Side-chain recognition between a minibinder and the UPF0291 protein C4885_07020

The starting design was a 94-residue minibinder that laid its first strand, its first helix and the loop between them against the UPF0291 protein C4885_07020 from Eubacteriales. Every structure and effect on binding described here was computed rather than measured.

Target sequence: MEKEKIARINALAHKAKTSGLTEAELAERDALRQEYLADIRASMIDQLEHTTVIEPDGTRRKLQVRH

Starting binder sequence: GKKRKIIFNFTLPLAPDALDDIEELLKELLEFLLSNSKFKLKVTVTVTAGDEEVEKVEDDDPNVIVSAAIAAFKKVLEKGEGTVNVTFVVTEKD

Co-folded model of the target and the binder:
Amino acid sequence: MEKEKIARINALAHKAKTSGLTEAELAERDALRQEYLADIRASMIDQLEHTTVIEPDGTRRKLQVRH
Amino acid sequence: GKKRKIIFNFTLPLAPDALDDIEELLKELLEFLLSNSKFKLKVTVTVTAGDEEVEKVEDDDPNVIVSAAIAAFKKVLEKGEGTVNVTFVVTEKD
């Protein structure tokens, strides 16, 4: 997710606490929040495919990820 | 090492309004990582912001680990930073 969109999520969170959000800003926040969570979940799945397991004998292998 | 160890590292951009959802994602992640062993496990979480280690906690209970991570994320946000690096190390106890 782009840095500008992350900054916008944080700005809307701050505005919600201070002056409140307009109806359009509420819709924007919800859309950005859903995109943010989807991107994090996808990134975690990708990282799991690259996760290292260290066996007791010291050898390294990739974690087996169920498809 | 003499025990099986899983090392999972990721970079996480923080959004204050999504911390509760991030907490649930971390619980799901840990449940998955812990399901790869039938043994008792320890989890260590290390949260880093920039070059600073913000938190490091080891515990058997994944809920303790996730709560510590969320508390560390809040500290990072209070300092005005918006990105953390998170490392989970899952180790078999015996």

Near the binder's N terminus, K5 paired backbone to backbone with target I54. Binder F8, F10, L12, L25, L29 and F32 covered a hydrophobic track formed by target I40, M44, L48, L63 and V65. The connecting loop rested on target Y36, while binder D21 and E28 formed salt bridges with target R33 and R41, respectively. This design was the first incumbent, the best so far, from which variants were made.

1. A15→S and A18→E replaced two binder loop alanines that lay against target Y36, with A15 also hydrogen-bonding to it through the backbone. Relative to the incumbent, the variant was predicted to bind far worse. No reliable pose emerged, so contacts could not explain the loss or assign it to either mutation.

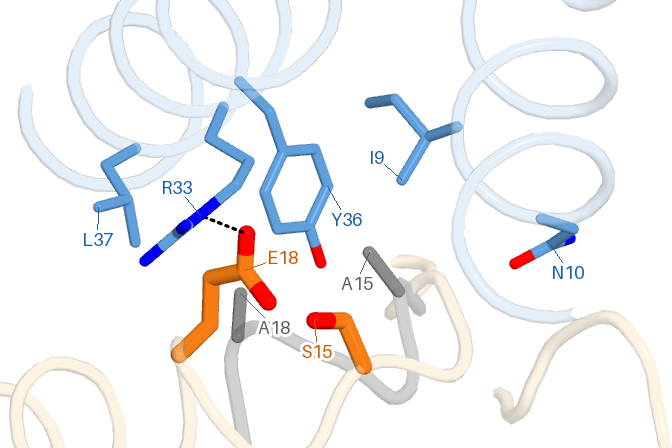
A18→E and A15→S near target I9, N10, R33, Y36 and L37, with old side chains gray, new ones orange and target residues blue. Each close-up shows one of several predicted models, with close polar atoms joined by dashes; the text counts only contacts that most of the models share.

2. D21→E lengthened a binder helix acid that met target R33 and L37, and E31→A removed one with no steady partner. The modelled complex appeared about as stable as the incumbent, and neither mutation was kept. E21 preserved the salt bridge and the leucine contact, suggesting that either acid could span the distance.

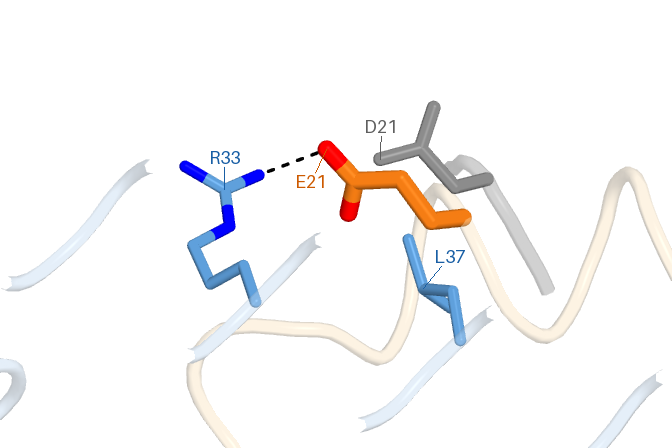
D21→E beside target R33 and L37.

3. K2→R, I7→L and L14→I altered binder residues that only grazed the target, while N36→R altered a helix residue resting on target L63. Taken together, they appeared neutral for predicted binding and were dropped. R36 still met target L63, and the other positions remained marginal.

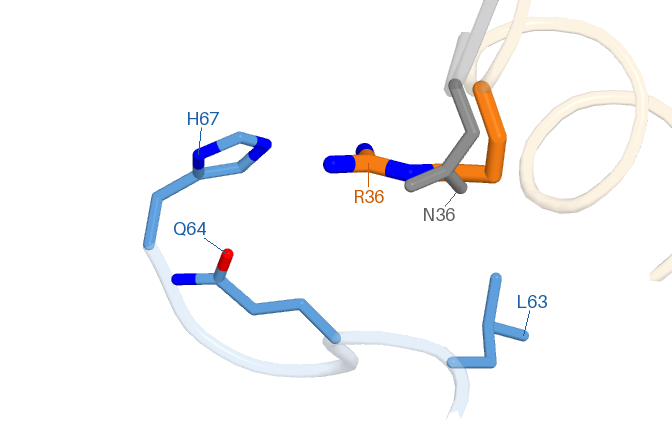
N36→R near target L63, Q64 and H67.

4. K3→R changed a binder residue skimming target I54 and P56, and N9→D changed a strand residue whose backbone bonded to target Q47. Predicted binding was about the same, and the incumbent stayed. D9 retained the bond, as a main-chain interaction would allow. Binder K2 and I7 settled against target P56 and I54 without evident benefit.

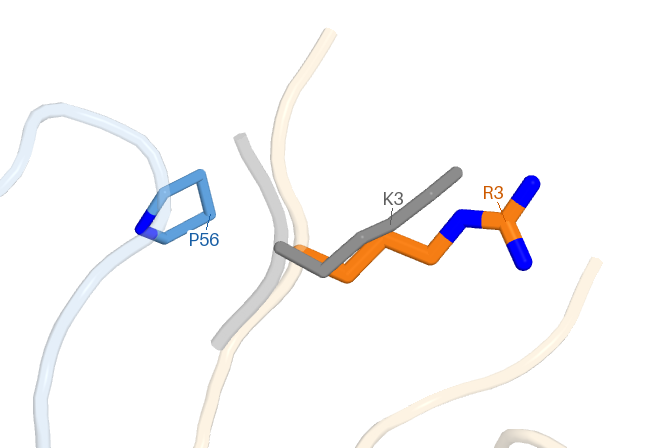
K3→R beside target P56.

5. I7→V shortened a binder strand residue that brushed target T51 and T52, and L29→V shortened a helix residue lying on target L48. The computed complex appeared about as stable as the incumbent, which was retained. V7 made a backbone hydrogen bond with target T52 and binder I22 reached target I40, but V29 merely grazed target M44. Gains and losses may have cancelled.

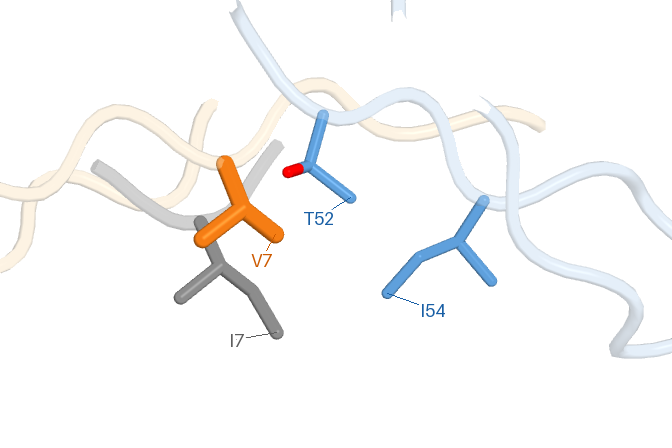
I7→V near target T52 and I54.

6. In the binder helix, L25→V trimmed a residue covering target I40 and M44, and E28→D shortened the partner of target R41. The pair appeared binding-neutral in the prediction and was not kept. The salt bridge survived, V25 met target R41 and M44, and binder I22 took over target I40, perhaps compensating for the smaller side chain.

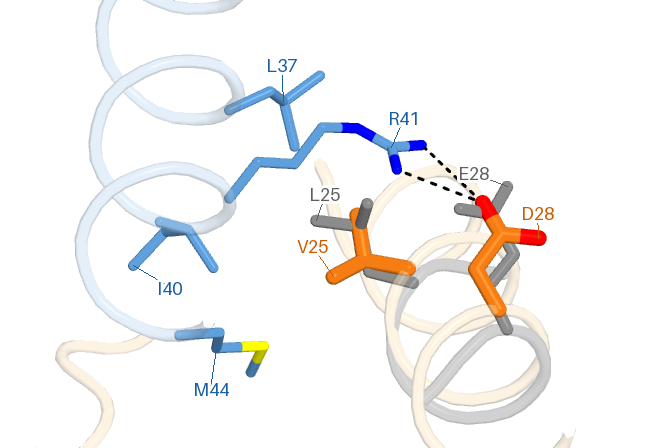
L25→V and E28→D facing target L37, I40, R41 and M44.

7. A15→E and D17→E put glutamates at binder loop positions that had touched target Y36 and A13, respectively. The variant was predicted to bind worse than the incumbent. Its placement was uncertain, leaving no contacts to interpret. A charge at position 15 may have suited the nearby target I6 and I9 poorly, although that mutation was not isolated.

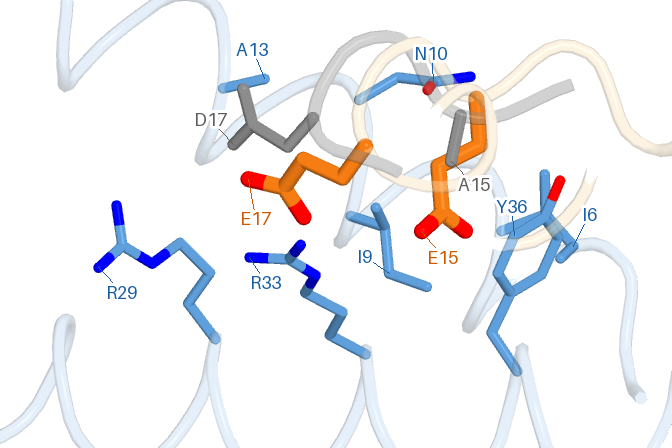
A15→E and D17→E laid onto the incumbent's pose, near target I6, I9, A13, R33 and Y36.

8. R4→K replaced a binder arginine that lay across target V53 and P56 and paired with target E55, close to the like charge of target R61. P16→I replaced a loop proline just reaching target N10. Modelled stability was about unchanged, and the incumbent stood. K4 lost the salt bridge, while I16 gained a backbone bond to target N10 and contact with target N10 and H14, possibly an even trade.

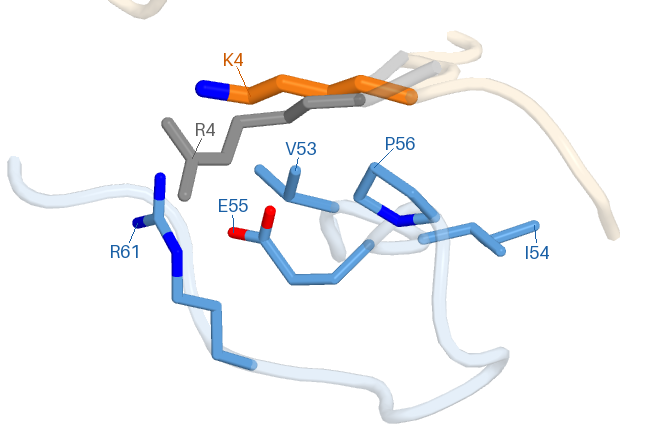
R4→K among target V53, E55, P56 and R61.

9. K3→Q changed a peripheral binder residue near target I54 and P56, and F8→R replaced a strand ring seated on target Q47 and L48. Together they were predicted to disfavor binding. The model found no dependable arrangement. Placing a charge against the hydrophobic track was a plausible but unproven cause.

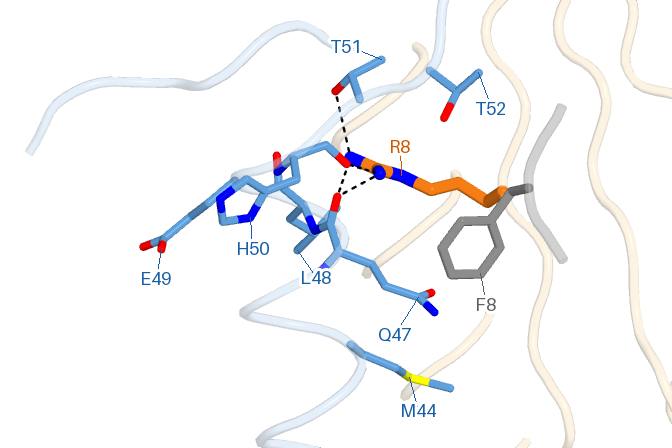
F8→R near target M44, Q47, L48 and T51.

10. F10→I removed a binder ring from target M44, and L29→F added one beside target L48. The variant was expected to bind about as well as the incumbent and was set aside. I10 touched target M44 and Q47, F29 spanned target M44 and L48, and binder I22 met target I40. Loss of the bridge from binder E28 to target R41 may have offset this packing.

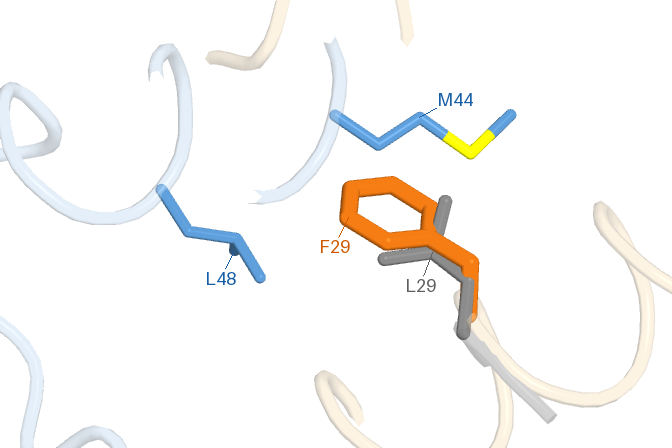
L29→F beside target M44 and L48.

11. G1→M enlarged the binder's first residue, which skimmed target P56, and K5→Y changed the residue paired with target I54. The modelled complex appeared about as stable as the incumbent and did not replace it. M1 found no steady partner, while Y5 kept both packing and backbone bonding, suggesting that the pairing did not require lysine.

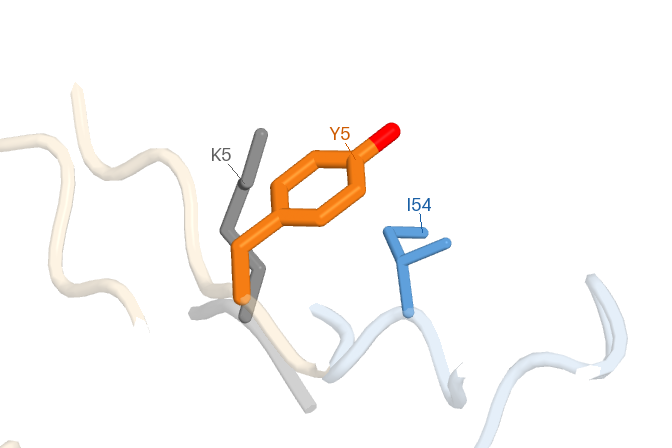
K5→Y beside target I54.

12. F8→Y added a hydroxyl to the binder ring on target Q47 and L48, and L25→F enlarged the residue over target I40 and M44. The combination was predicted to disfavor binding strongly. No trustworthy pose was obtained. A buried hydroxyl or a crowded helix face could have been responsible, but the two could not be distinguished.

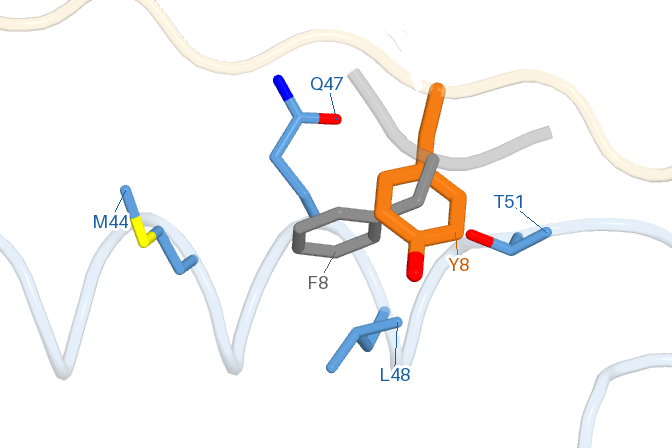
F8→Y near target M44, Q47, L48 and T51.

13. A15→V and A18→E enlarged the binder alanines on target Y36. L29→A and F32→I reduced helix residues on target L48, of which F32 also touched target L63 and V65. Predicted binding improved, and this variant became the incumbent. V15 reached target I6 and I9 as well as Y36. E18 lay along target R33, Y36 and L37, taking over the R33 salt bridge from binder D21. A29 made only glancing contact, I32 held target L48 and V65, and binder I6 gained target L63. A better-filled loop and a slimmer helix may both have helped. A18→E had also appeared in the first variant, so its presence alone did not decide the outcome.

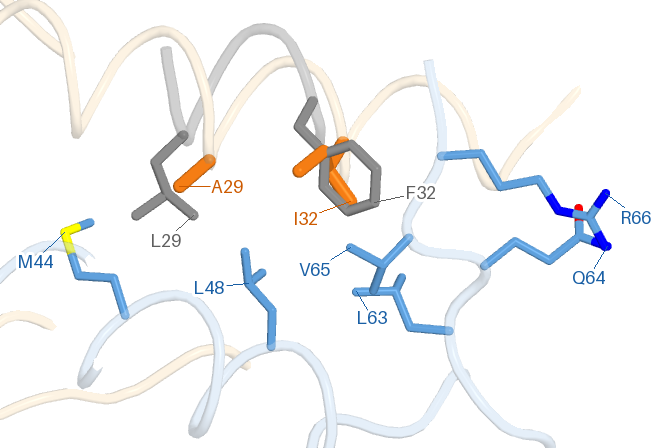
F32→I and L29→A facing target M44, L48, L63 and V65.

14. N9→S changed a binder residue that now only brushed target Q47, and L41→A trimmed a second-strand residue with no steady target contact. The computed complex appeared more stable than the incumbent, and both mutations were carried forward. Neither site gained a contact that explained this. Binder R4 settled on target P56 and binder N36 hydrogen-bonded to target R61, so the effect may have been indirect.

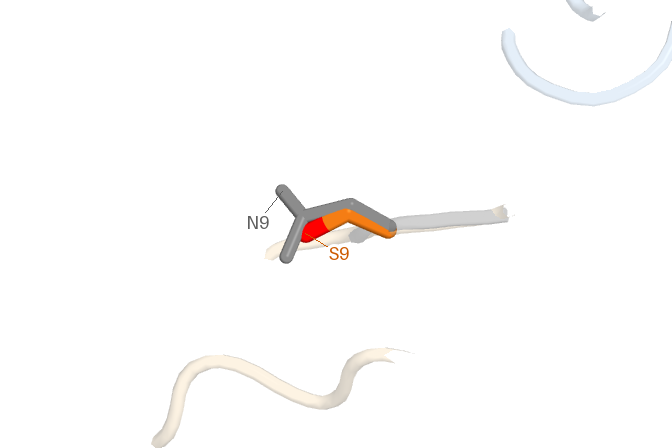
N9→S, with no target residue close enough to be drawn.

15. F10→L replaced the binder ring on target M44, and D21→E lengthened the acid resting on target L37. The pair appeared to favor binding in the model and entered the incumbent. L10 met target S43 and M44 and E21 stayed on target L37, although binder P13 and L33 lost target I40 and L48. Because D21→E had been part of a neutral variant, leucine's fit was the likelier cause, but the background had since changed.

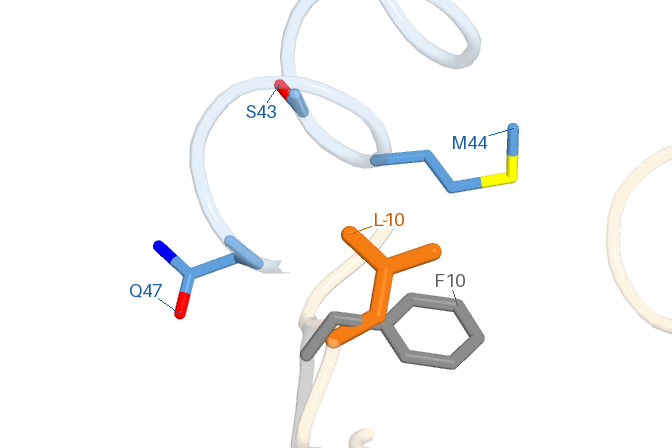
F10→L near target S43, M44 and Q47.

16. V15→L enlarged the binder residue among target I6, I9 and Y36, and I22→V shortened one spanning target Y36 and I40. Relative to the incumbent, predicted binding was worse. L15 kept the same partners, but V22 lost target I40. Despite some new packing elsewhere, binder R4 also left target V53 and E55, and binder I6 left target L63. Either size change may have shifted the binder's seating.

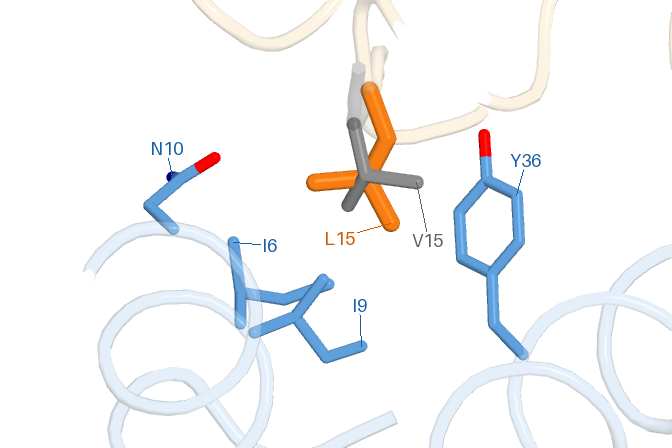
V15→L among target I6, I9, N10 and Y36.

17. K2→I, R4→I, D17→V and E21→V made charged binder residues hydrophobic. K2 had bonded to the backbone of target P56, R4 had engaged target V53, E55 and P56, D17 now paired with target R33, and E21 touched target L37. The modelled complex appeared far less stable than the incumbent. Each new side chain found nonpolar contact, but the bridges to target E55 and R33 vanished, including that from binder E18. Lost charge pairing was a likely cause, perhaps chiefly at R33, since the eighth variant had tolerated losing the E55 bridge.

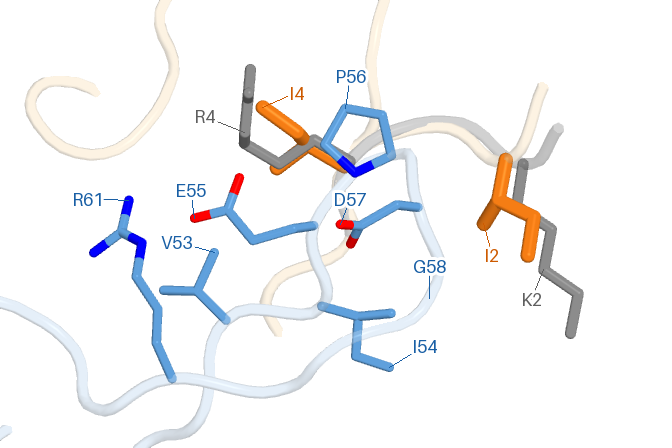
R4→I and K2→I near target V53, E55, P56 and R61.

18. K2→L replaced the binder lysine bonded to the backbone of target P56, and V43→I enlarged a second-strand residue lacking steady target contact. Together they were predicted to disfavor binding, and were dropped. L2 lost the bond, and I43 remained unengaged. Binder R4 parted from target V53 and E55, and binder I6 from target L63, suggesting a loosened N-terminal segment.

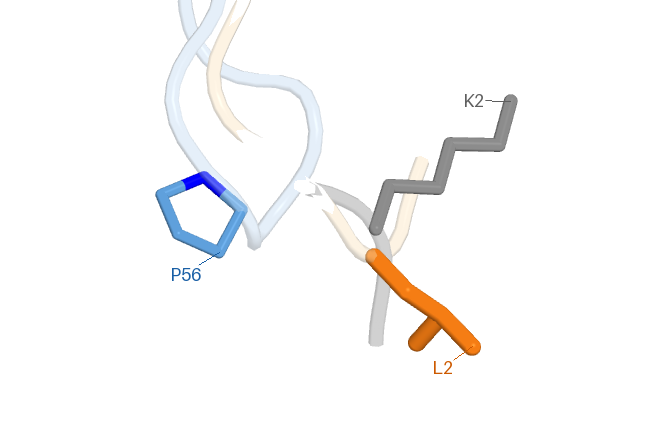
K2→L beside target P56.

19. K5→P changed the binder strand residue paired with target I54, and A29→L restored leucine where alanine now touched target M44. The variant was predicted to bind far worse than the incumbent. P5 lost steady contact, binder R4 shifted from its partners onto target I54, and L29 returned to target L48. Proline lacks an amide hydrogen and probably broke the strand pairing, though added bulk at position 29 may have contributed.

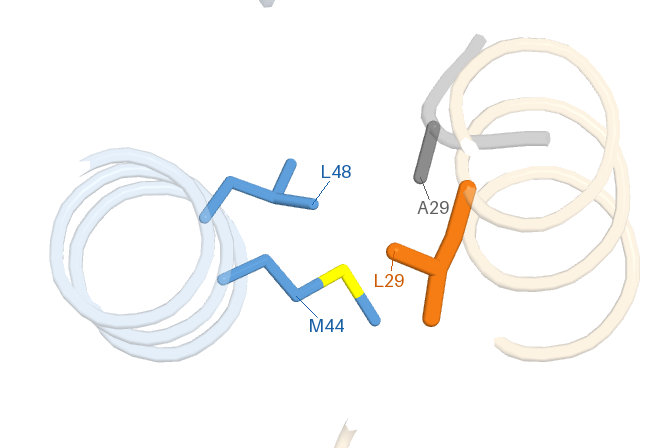
A29→L near target M44 and L48.

The best design overall was the fifteenth variant, which had a confidently modelled interface and was predicted to bind far better than the start. It carried N9→S, F10→L, A15→V, A18→E, D21→E, L29→A, F32→I and L41→A.

Final binder sequence: GKKRKIIFSLTLPLVPDELDEIEELLKEALEILLSNSKFKAKVTVTVTAGDEEVEKVEDDDPNVIVSAAIAAFKKVLEKGEGTVNVTFVVTEKD

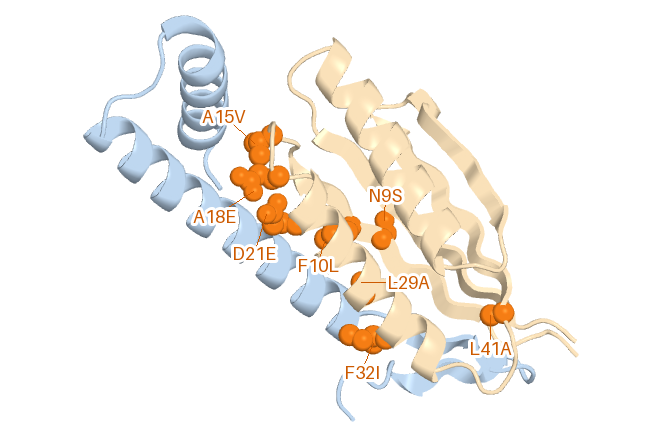
The whole final complex, with the target pale blue, the binder pale orange and side chains that differ from the start as orange spheres.

The predictions favored a binder that paired its backbone with target I54 and P56, through positions 5 and 2, and covered the hydrophobic track from target I40 to V65. Binder F8, L10, L12, I22 and L25 supplied the central nonpolar surface, with a small A29 and an aliphatic I32 alongside. In the binder loop, a compact valine at 15 suited target I6, I9 and Y36. Charges bordered this core: binder acids at 17 and 18 faced target R33, an acid at 28 faced target R41, and arginine at 4 faced target E55.

The predictions disfavored variants with proline at binder position 5, arginine or tyrosine at 8, serine or glutamate at 15, phenylalanine at 25, leucine at 15 combined with valine at 22, or hydrophobic replacements along the charged rim. Every mutation came with at least one other, so these preferences are firmer for the combinations than for any single residue.